# Fitting a nanobody to a nuclear transport factor 2 family protein

A glutamine stands out among the small valines and alanines on one helix of our target, offering hydrogen bonds on a largely nonpolar face. The target is a nuclear transport factor 2 family protein from Alphaproteobacteria, and the binder is a nanobody. All structures and effects here come from a prediction model, and real binding may differ.

Target sequence: MVDRITEAVAVAQVATAYTVATRNRDVAGLKQLFHENAVMSGYLGPDLMVGGPEPFYDHLSANEVSPDYQSALLSVEVTGMTACARVAESNLFGMSFVNDFHFVKTKDGWLITSKLFHADPPEGQS

Starting nanobody: QVQLVESGGGSVQAGGSLRLSCAASGSTLSDYFAGWFRQAPGKEREGVAALMSEYGLTYYADSVKGRFTVSLDNAKNTVYLQMNSLKPEDTALYYCAATPPPKYKGRKPDQFTYWGQGTQVTVSA

Numbering is sequential along each chain, with no antibody scheme. The binder's loops, CDR1 to CDR3, lie across that helix and a neighboring strand, while its framework Asp62 forms a salt bridge with target Arg4. Each variant is built on the running best and compared with it.

## 1. Phe33Ser

Binder Phe33, in CDR1, rests against Val9, Ala12 and Gln13 of the target helix. Would Phe33Ser be a gain or a loss for binding?

A predicted loss, so the starting design stays. Serine only grazes target Val9 and Gln13, and binder Thr99 loses its hydrogen bond to Gln13. Such a small side chain probably leaves this patch uncovered.

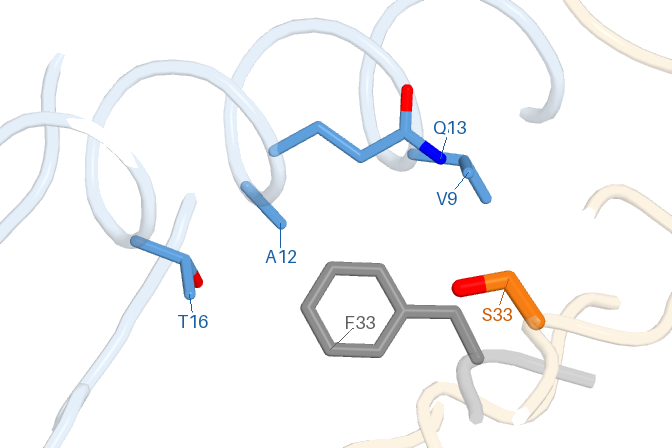
Phe33Ser beside target Val9, Ala12, Gln13 and Thr16, with the old side chain gray, the new one orange and target residues blue. Each close-up shows one of several predicted models, with close polar atoms joined by dashes; the text counts only contacts that most of the models share.

## 2. Pro109Phe

In CDR3, binder Pro109 just brushes target Ala10 and Gln13. Does Pro109Phe disrupt association with the target?

No, the model expects it to promote association, and this becomes the running best. The ring reaches target Gln13, Val14, Ala17 and Leu33. Burying that mostly nonpolar surface may outweigh the hydrogen bonds lost from binder Tyr59 to target Arg4 and binder Thr99 to target Gln13.

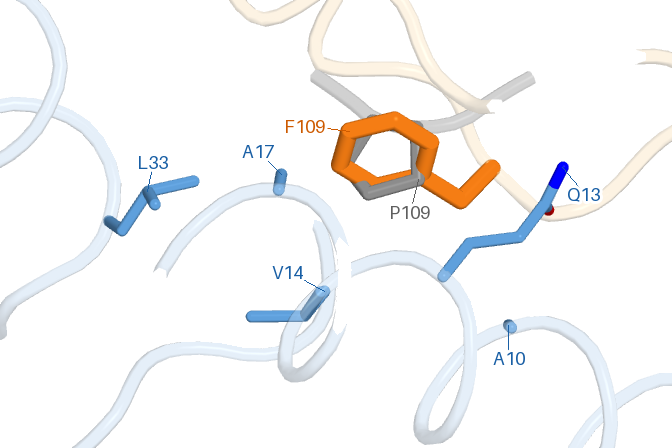
Pro109Phe with target Ala10, Gln13, Val14, Ala17 and Leu33.

## 3. Pro102Thr

Binder Pro102, also in CDR3, lies against target Gln13, Thr16 and Ala17. Does Pro102Thr weaken or strengthen binding?

It strengthens predicted binding and joins Phe109 in the running best. Threonine itself keeps only target Thr16. Elsewhere, binder Tyr55 gains a hydrogen bond to Thr16, and binder Tyr59 bonds to target Arg4 and the Val78 backbone in place of Val76. Removing proline's constraint may let the whole binder settle more favorably.

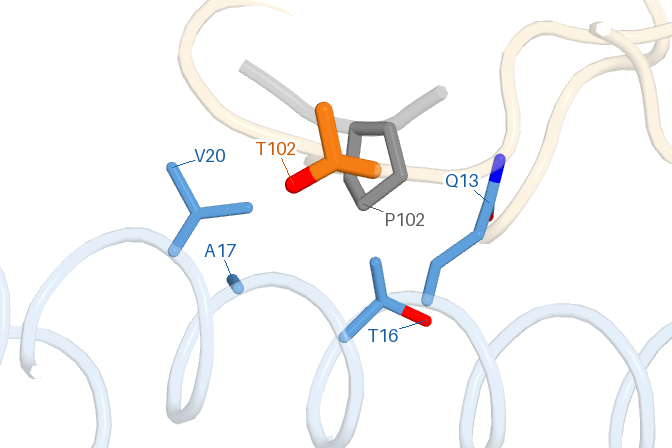
Pro102Thr with target Gln13, Thr16, Ala17 and Val20.

## 4. Phe33Ile

Binder Phe33 still covers target Val9, Ala12 and Gln13. What does Phe33Ile do to affinity?

It sharply lowers predicted affinity, and Phe33 stays. Isoleucine holds only target Val9, and the hydrogen bonds just gained by binder Tyr55 and Tyr59 disappear. Hydrophobicity alone seems insufficient, as the patch probably needs the breadth of a ring.

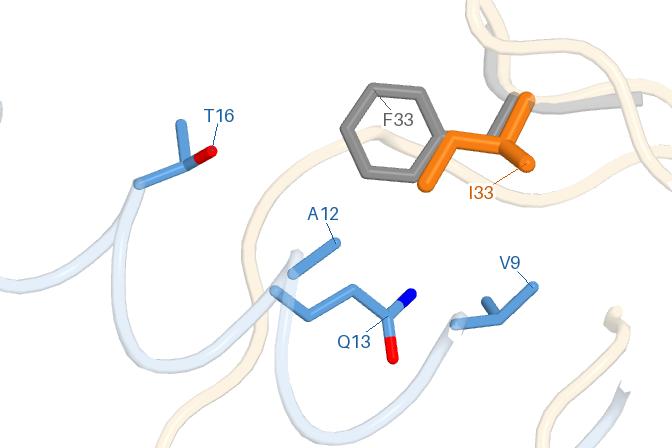
Phe33Ile with target Val9, Ala12, Gln13 and Thr16.

## 5. Lys105Pro

Binder Lys105, in CDR3, has no lasting contact with the target. Does Lys105Pro make a better or a worse binder?

A better one, by prediction, and Pro105 is carried forward with Thr102 and Phe109. Proline meets target Leu111, while binder Lys103 reaches target Gln13 and binder Tyr104 adds target Ala17 and Gly29. The ring plausibly supplies a nonpolar contact while steadying its neighbors.

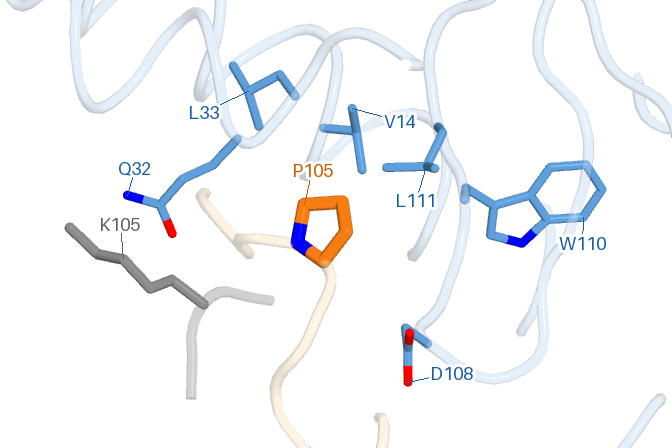
Lys105Pro with target Val14, Gln32, Leu33, Asp108, Trp110 and Leu111, the old binder overlaid on the new pose.

## 6. Lys103Pro

Binder Lys103, in the same loop, now leans on target Gln13. Would Lys103Pro be a gain or a loss?

A large predicted loss, so Lys103 stays. Proline makes no stable contact, binder Thr102 and Tyr104 leave target Ala17, and binder Thr99 loses its bond to target Gln13. Proline here probably forces a backbone shape that fits the helix poorly.

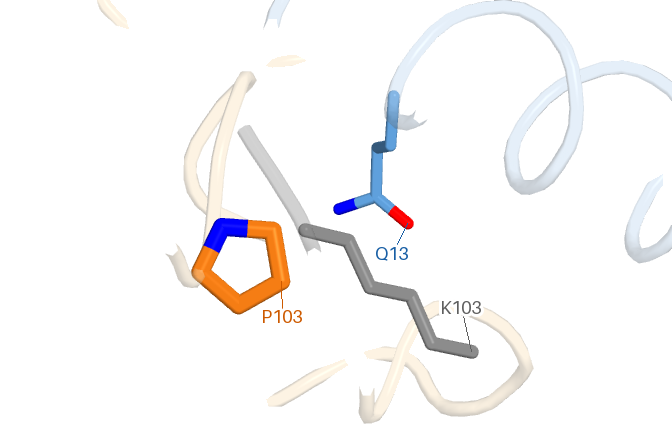
Lys103Pro near target Gln13, the old binder overlaid on the new pose.

## 7. Leu57Lys

Binder Leu57, in CDR2, lies along the target strand at Leu73, Leu74 and Ser75. Does Leu57Lys disrupt association?

Yes, severely in the model, and leucine is retained. Lysine touches target Leu74 and hydrogen-bonds to its backbone, but gives up Leu73 and Ser75. Binder Tyr104 also loses target Gly29 and Gln32. The new bond apparently cannot repay lost packing and the cost of placing a charge beside leucines.

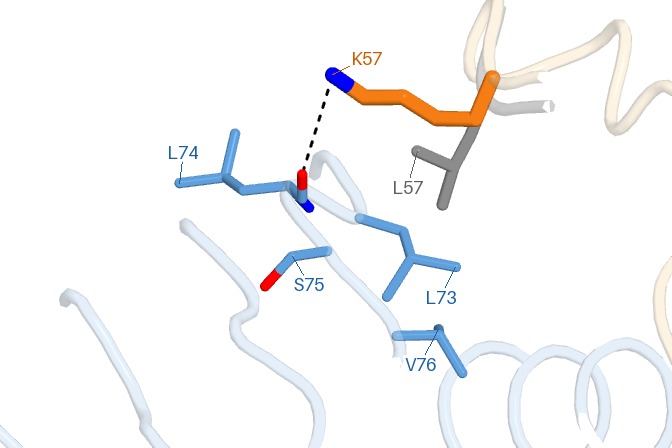
Leu57Lys with target Leu73, Leu74, Ser75 and Val76.

## 8. Pro105Ser

Binder Pro105 sits against target Leu111. Does Pro105Ser weaken or strengthen binding?

It is expected to weaken binding, so proline remains. Serine finds no lasting partner, and the backbone hydrogen bond between binder Gly106 and target Asp108 goes. Since both lysine and serine fare worse here, proline's rigidity and nonpolar ring are the likely advantages.

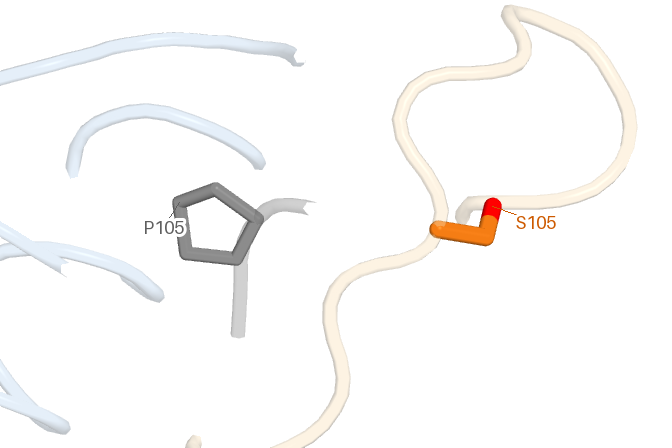
Pro105Ser, the old binder overlaid on the new pose, with no target residue close enough to draw.

## 9. Tyr104Lys

Binder Tyr104, in CDR3, spans target Ala17, Gly29, Gln32 and Leu33. What does Tyr104Lys do to affinity?

It lowers computed affinity, and the running best stands. Lysine does not settle against the target, and binder Lys103, Pro105 and Gly106 lose their contacts too. The tyrosine ring seems to anchor this whole stretch of loop.

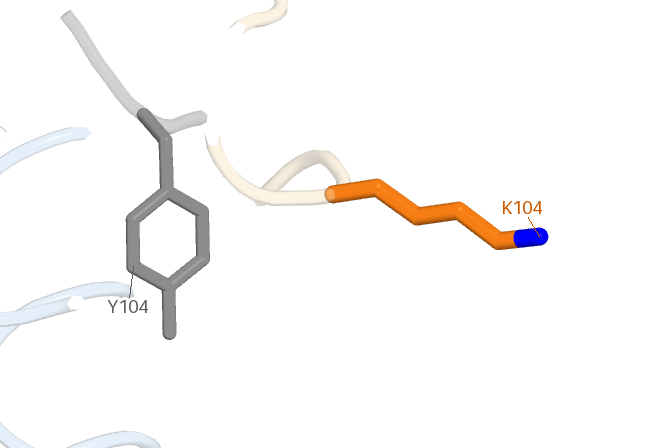
Tyr104Lys, the old binder overlaid on the new pose, with no target residue near enough to show.

## 10. Phe112Asn

Late in CDR3, binder Phe112 presses against target Val9. Is the binder better or worse with Phe112Asn?

Much worse, the model predicts, so Phe112 stays. Asparagine has no persistent contact, and hydrogen bonds vanish from binder Tyr55 to target Thr16 and binder Thr99 to target Gln13. A short polar amide is probably a poor partner for valine.

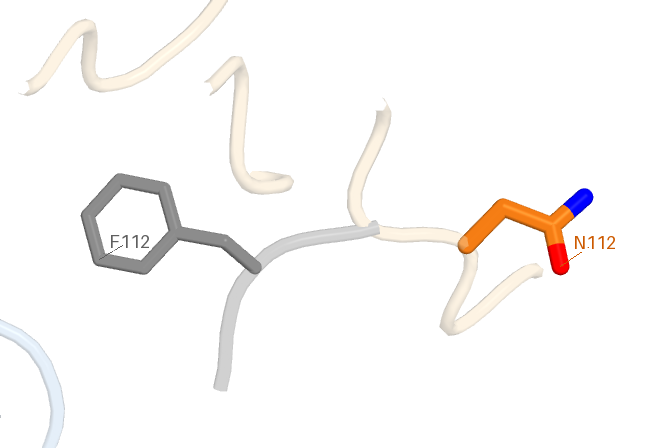
Phe112Asn, the old binder overlaid on the new pose, with no target residue within drawing range.

## 11. Pro101Asn

Binder Pro101, in CDR3, only skims target Ala12, Gln13 and Thr16. Would Pro101Asn be a gain or a loss?

A computed loss, and the substitution is dropped. Asparagine rests against target Thr16, and binder Met52 gains target Ala8 and Val9, so the contacts do not explain the result. Proline may help by shaping the loop.

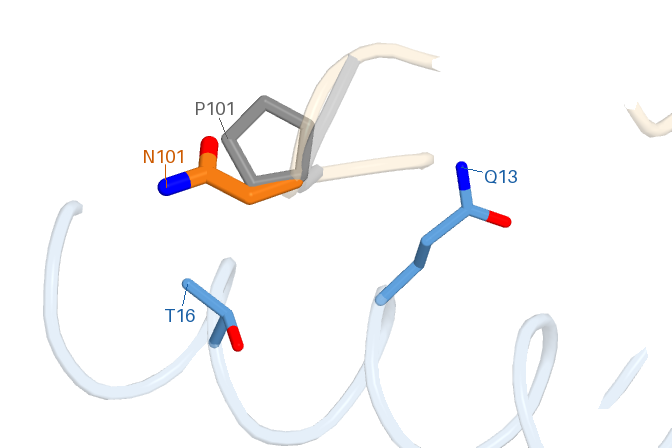
Pro101Asn with target Gln13 and Thr16.

## 12. Phe112Gln

Return to binder Phe112 and its contact with target Val9. Does Phe112Gln disrupt association?

Yes, the predicted disruption is large, and the running best is unchanged. Glutamine hydrogen-bonds to target Gln13 but leaves Val9, and binder Tyr55 again loses its bond to target Thr16. Together with asparagine, this suggests that an amide cannot replace the nonpolar ring, even when it finds a partner.

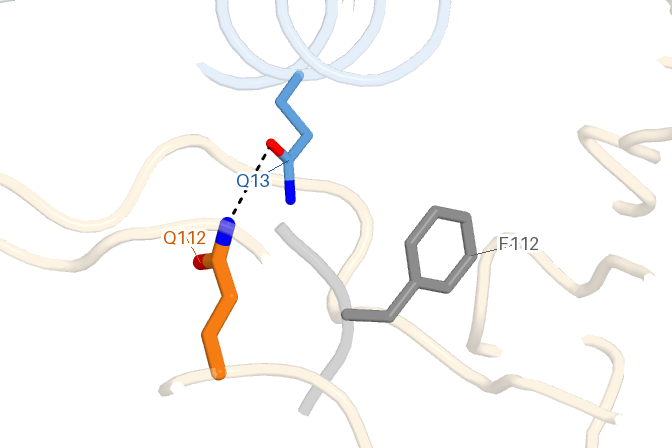
Phe112Gln near target Gln13, the old binder overlaid on the new pose.

## 13. Tyr104His

Binder Tyr104 still lies across target Ala17, Gly29, Gln32 and Leu33. Does Tyr104His weaken or strengthen binding?

It weakens modelled binding, so tyrosine is kept. Histidine makes no lasting contact, binder Pro105 shifts from target Leu111 to Gly29, and binder Gly106 loses its bond to target Asp108. Although aromatic, histidine is smaller and more polar, and like lysine it seems unable to hold the loop down.

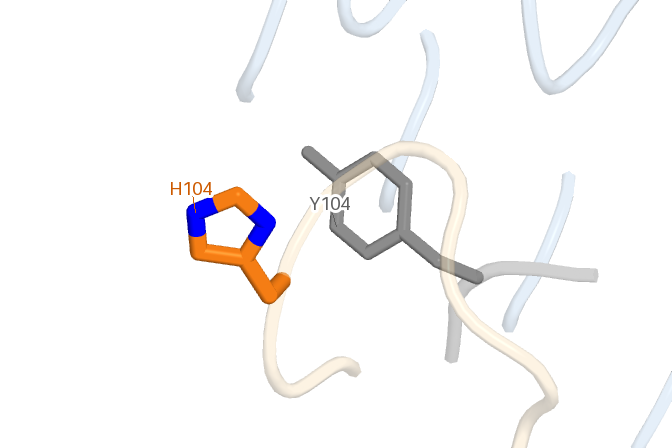
Tyr104His, the old binder overlaid on the new pose, with no target residue close enough to appear.

## 14. Phe33Thr

Consider again binder Phe33, over target Val9, Ala12 and Gln13. What does Phe33Thr do to affinity?

Predicted affinity falls steeply, and Phe33 remains. Threonine reaches only target Val9, and both binder Thr99 and the Pro100 backbone lose hydrogen bonds to target Gln13. Serine, isoleucine and threonine all fall short, suggesting that the ring both covers the helix and supports nearby hydrogen bonds.

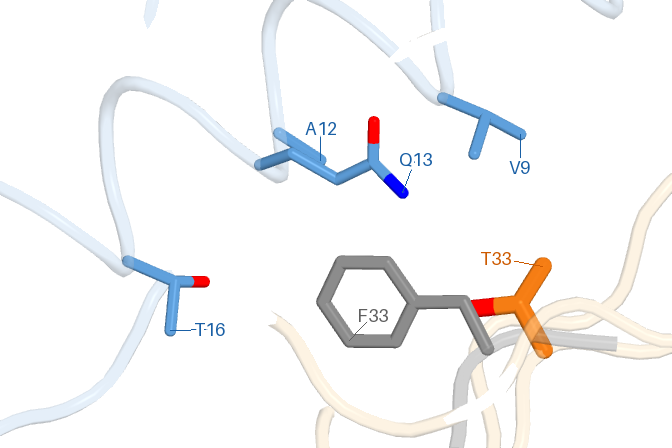
Phe33Thr with target Val9, Ala12, Gln13 and Thr16.

## 15. Arg107Tyr

Binder Arg107, in CDR3, has no regular partner on the target. Does Arg107Tyr give a better or a worse binder?

A worse one in the prediction, so arginine stays. Tyrosine merely grazes target Asp108, and the contacts offer no clear explanation. Losing a positive charge near that aspartate might contribute.

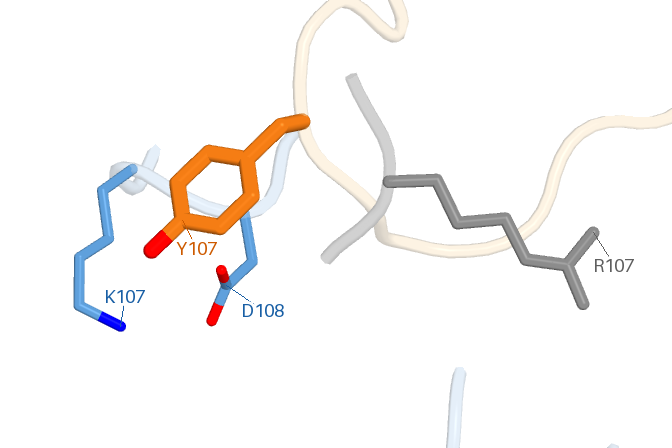
Arg107Tyr with target Lys107 and Asp108.

## What this target wants

The best design overall carries Pro102Thr + Lys105Pro + Pro109Phe. It is predicted to bind far better than the start, with a confidently modelled interface.

Final nanobody: QVQLVESGGGSVQAGGSLRLSCAASGSTLSDYFAGWFRQAPGKEREGVAALMSEYGLTYYADSVKGRFTVSLDNAKNTVYLQMNSLKPEDTALYYCAATPPTKYPGRKFDQFTYWGQGTQVTVSA

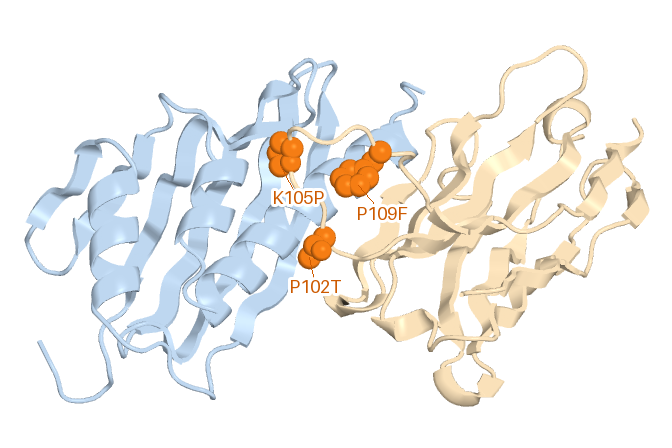
The final complex, with the target pale blue, the binder pale orange and side chains that differ from the start as orange spheres.

The predictions favor broad aromatic rings against the target's helices: binder Phe33 over Val9, Ala12 and Gln13, binder Phe112 against Val9, and binder Tyr104 across Ala17, Gly29, Gln32 and Leu33. Phenylalanine is also favored at binder 109, though its contacts do not persist in the final model. Along the target strand, binder 57 does better with leucine than with lysine.

Hydrogen bonds accompany this packing, from binder Thr99 and Pro100 to target Gln13, binder Tyr55 to target Thr16, binder Tyr59 to target Val78, and binder Gly106 to target Asp108. Binder Asp62 keeps its salt bridge to target Arg4. None of these binder positions is tested directly.

Within CDR3, the predictions favor proline at 101 and 105, threonine at 102, lysine at 103 and arginine at 107. They argue against proline at 103, against smaller or more polar replacements for the rings at 33, 104 and 112, and against trading nonpolar packing for an isolated hydrogen bond.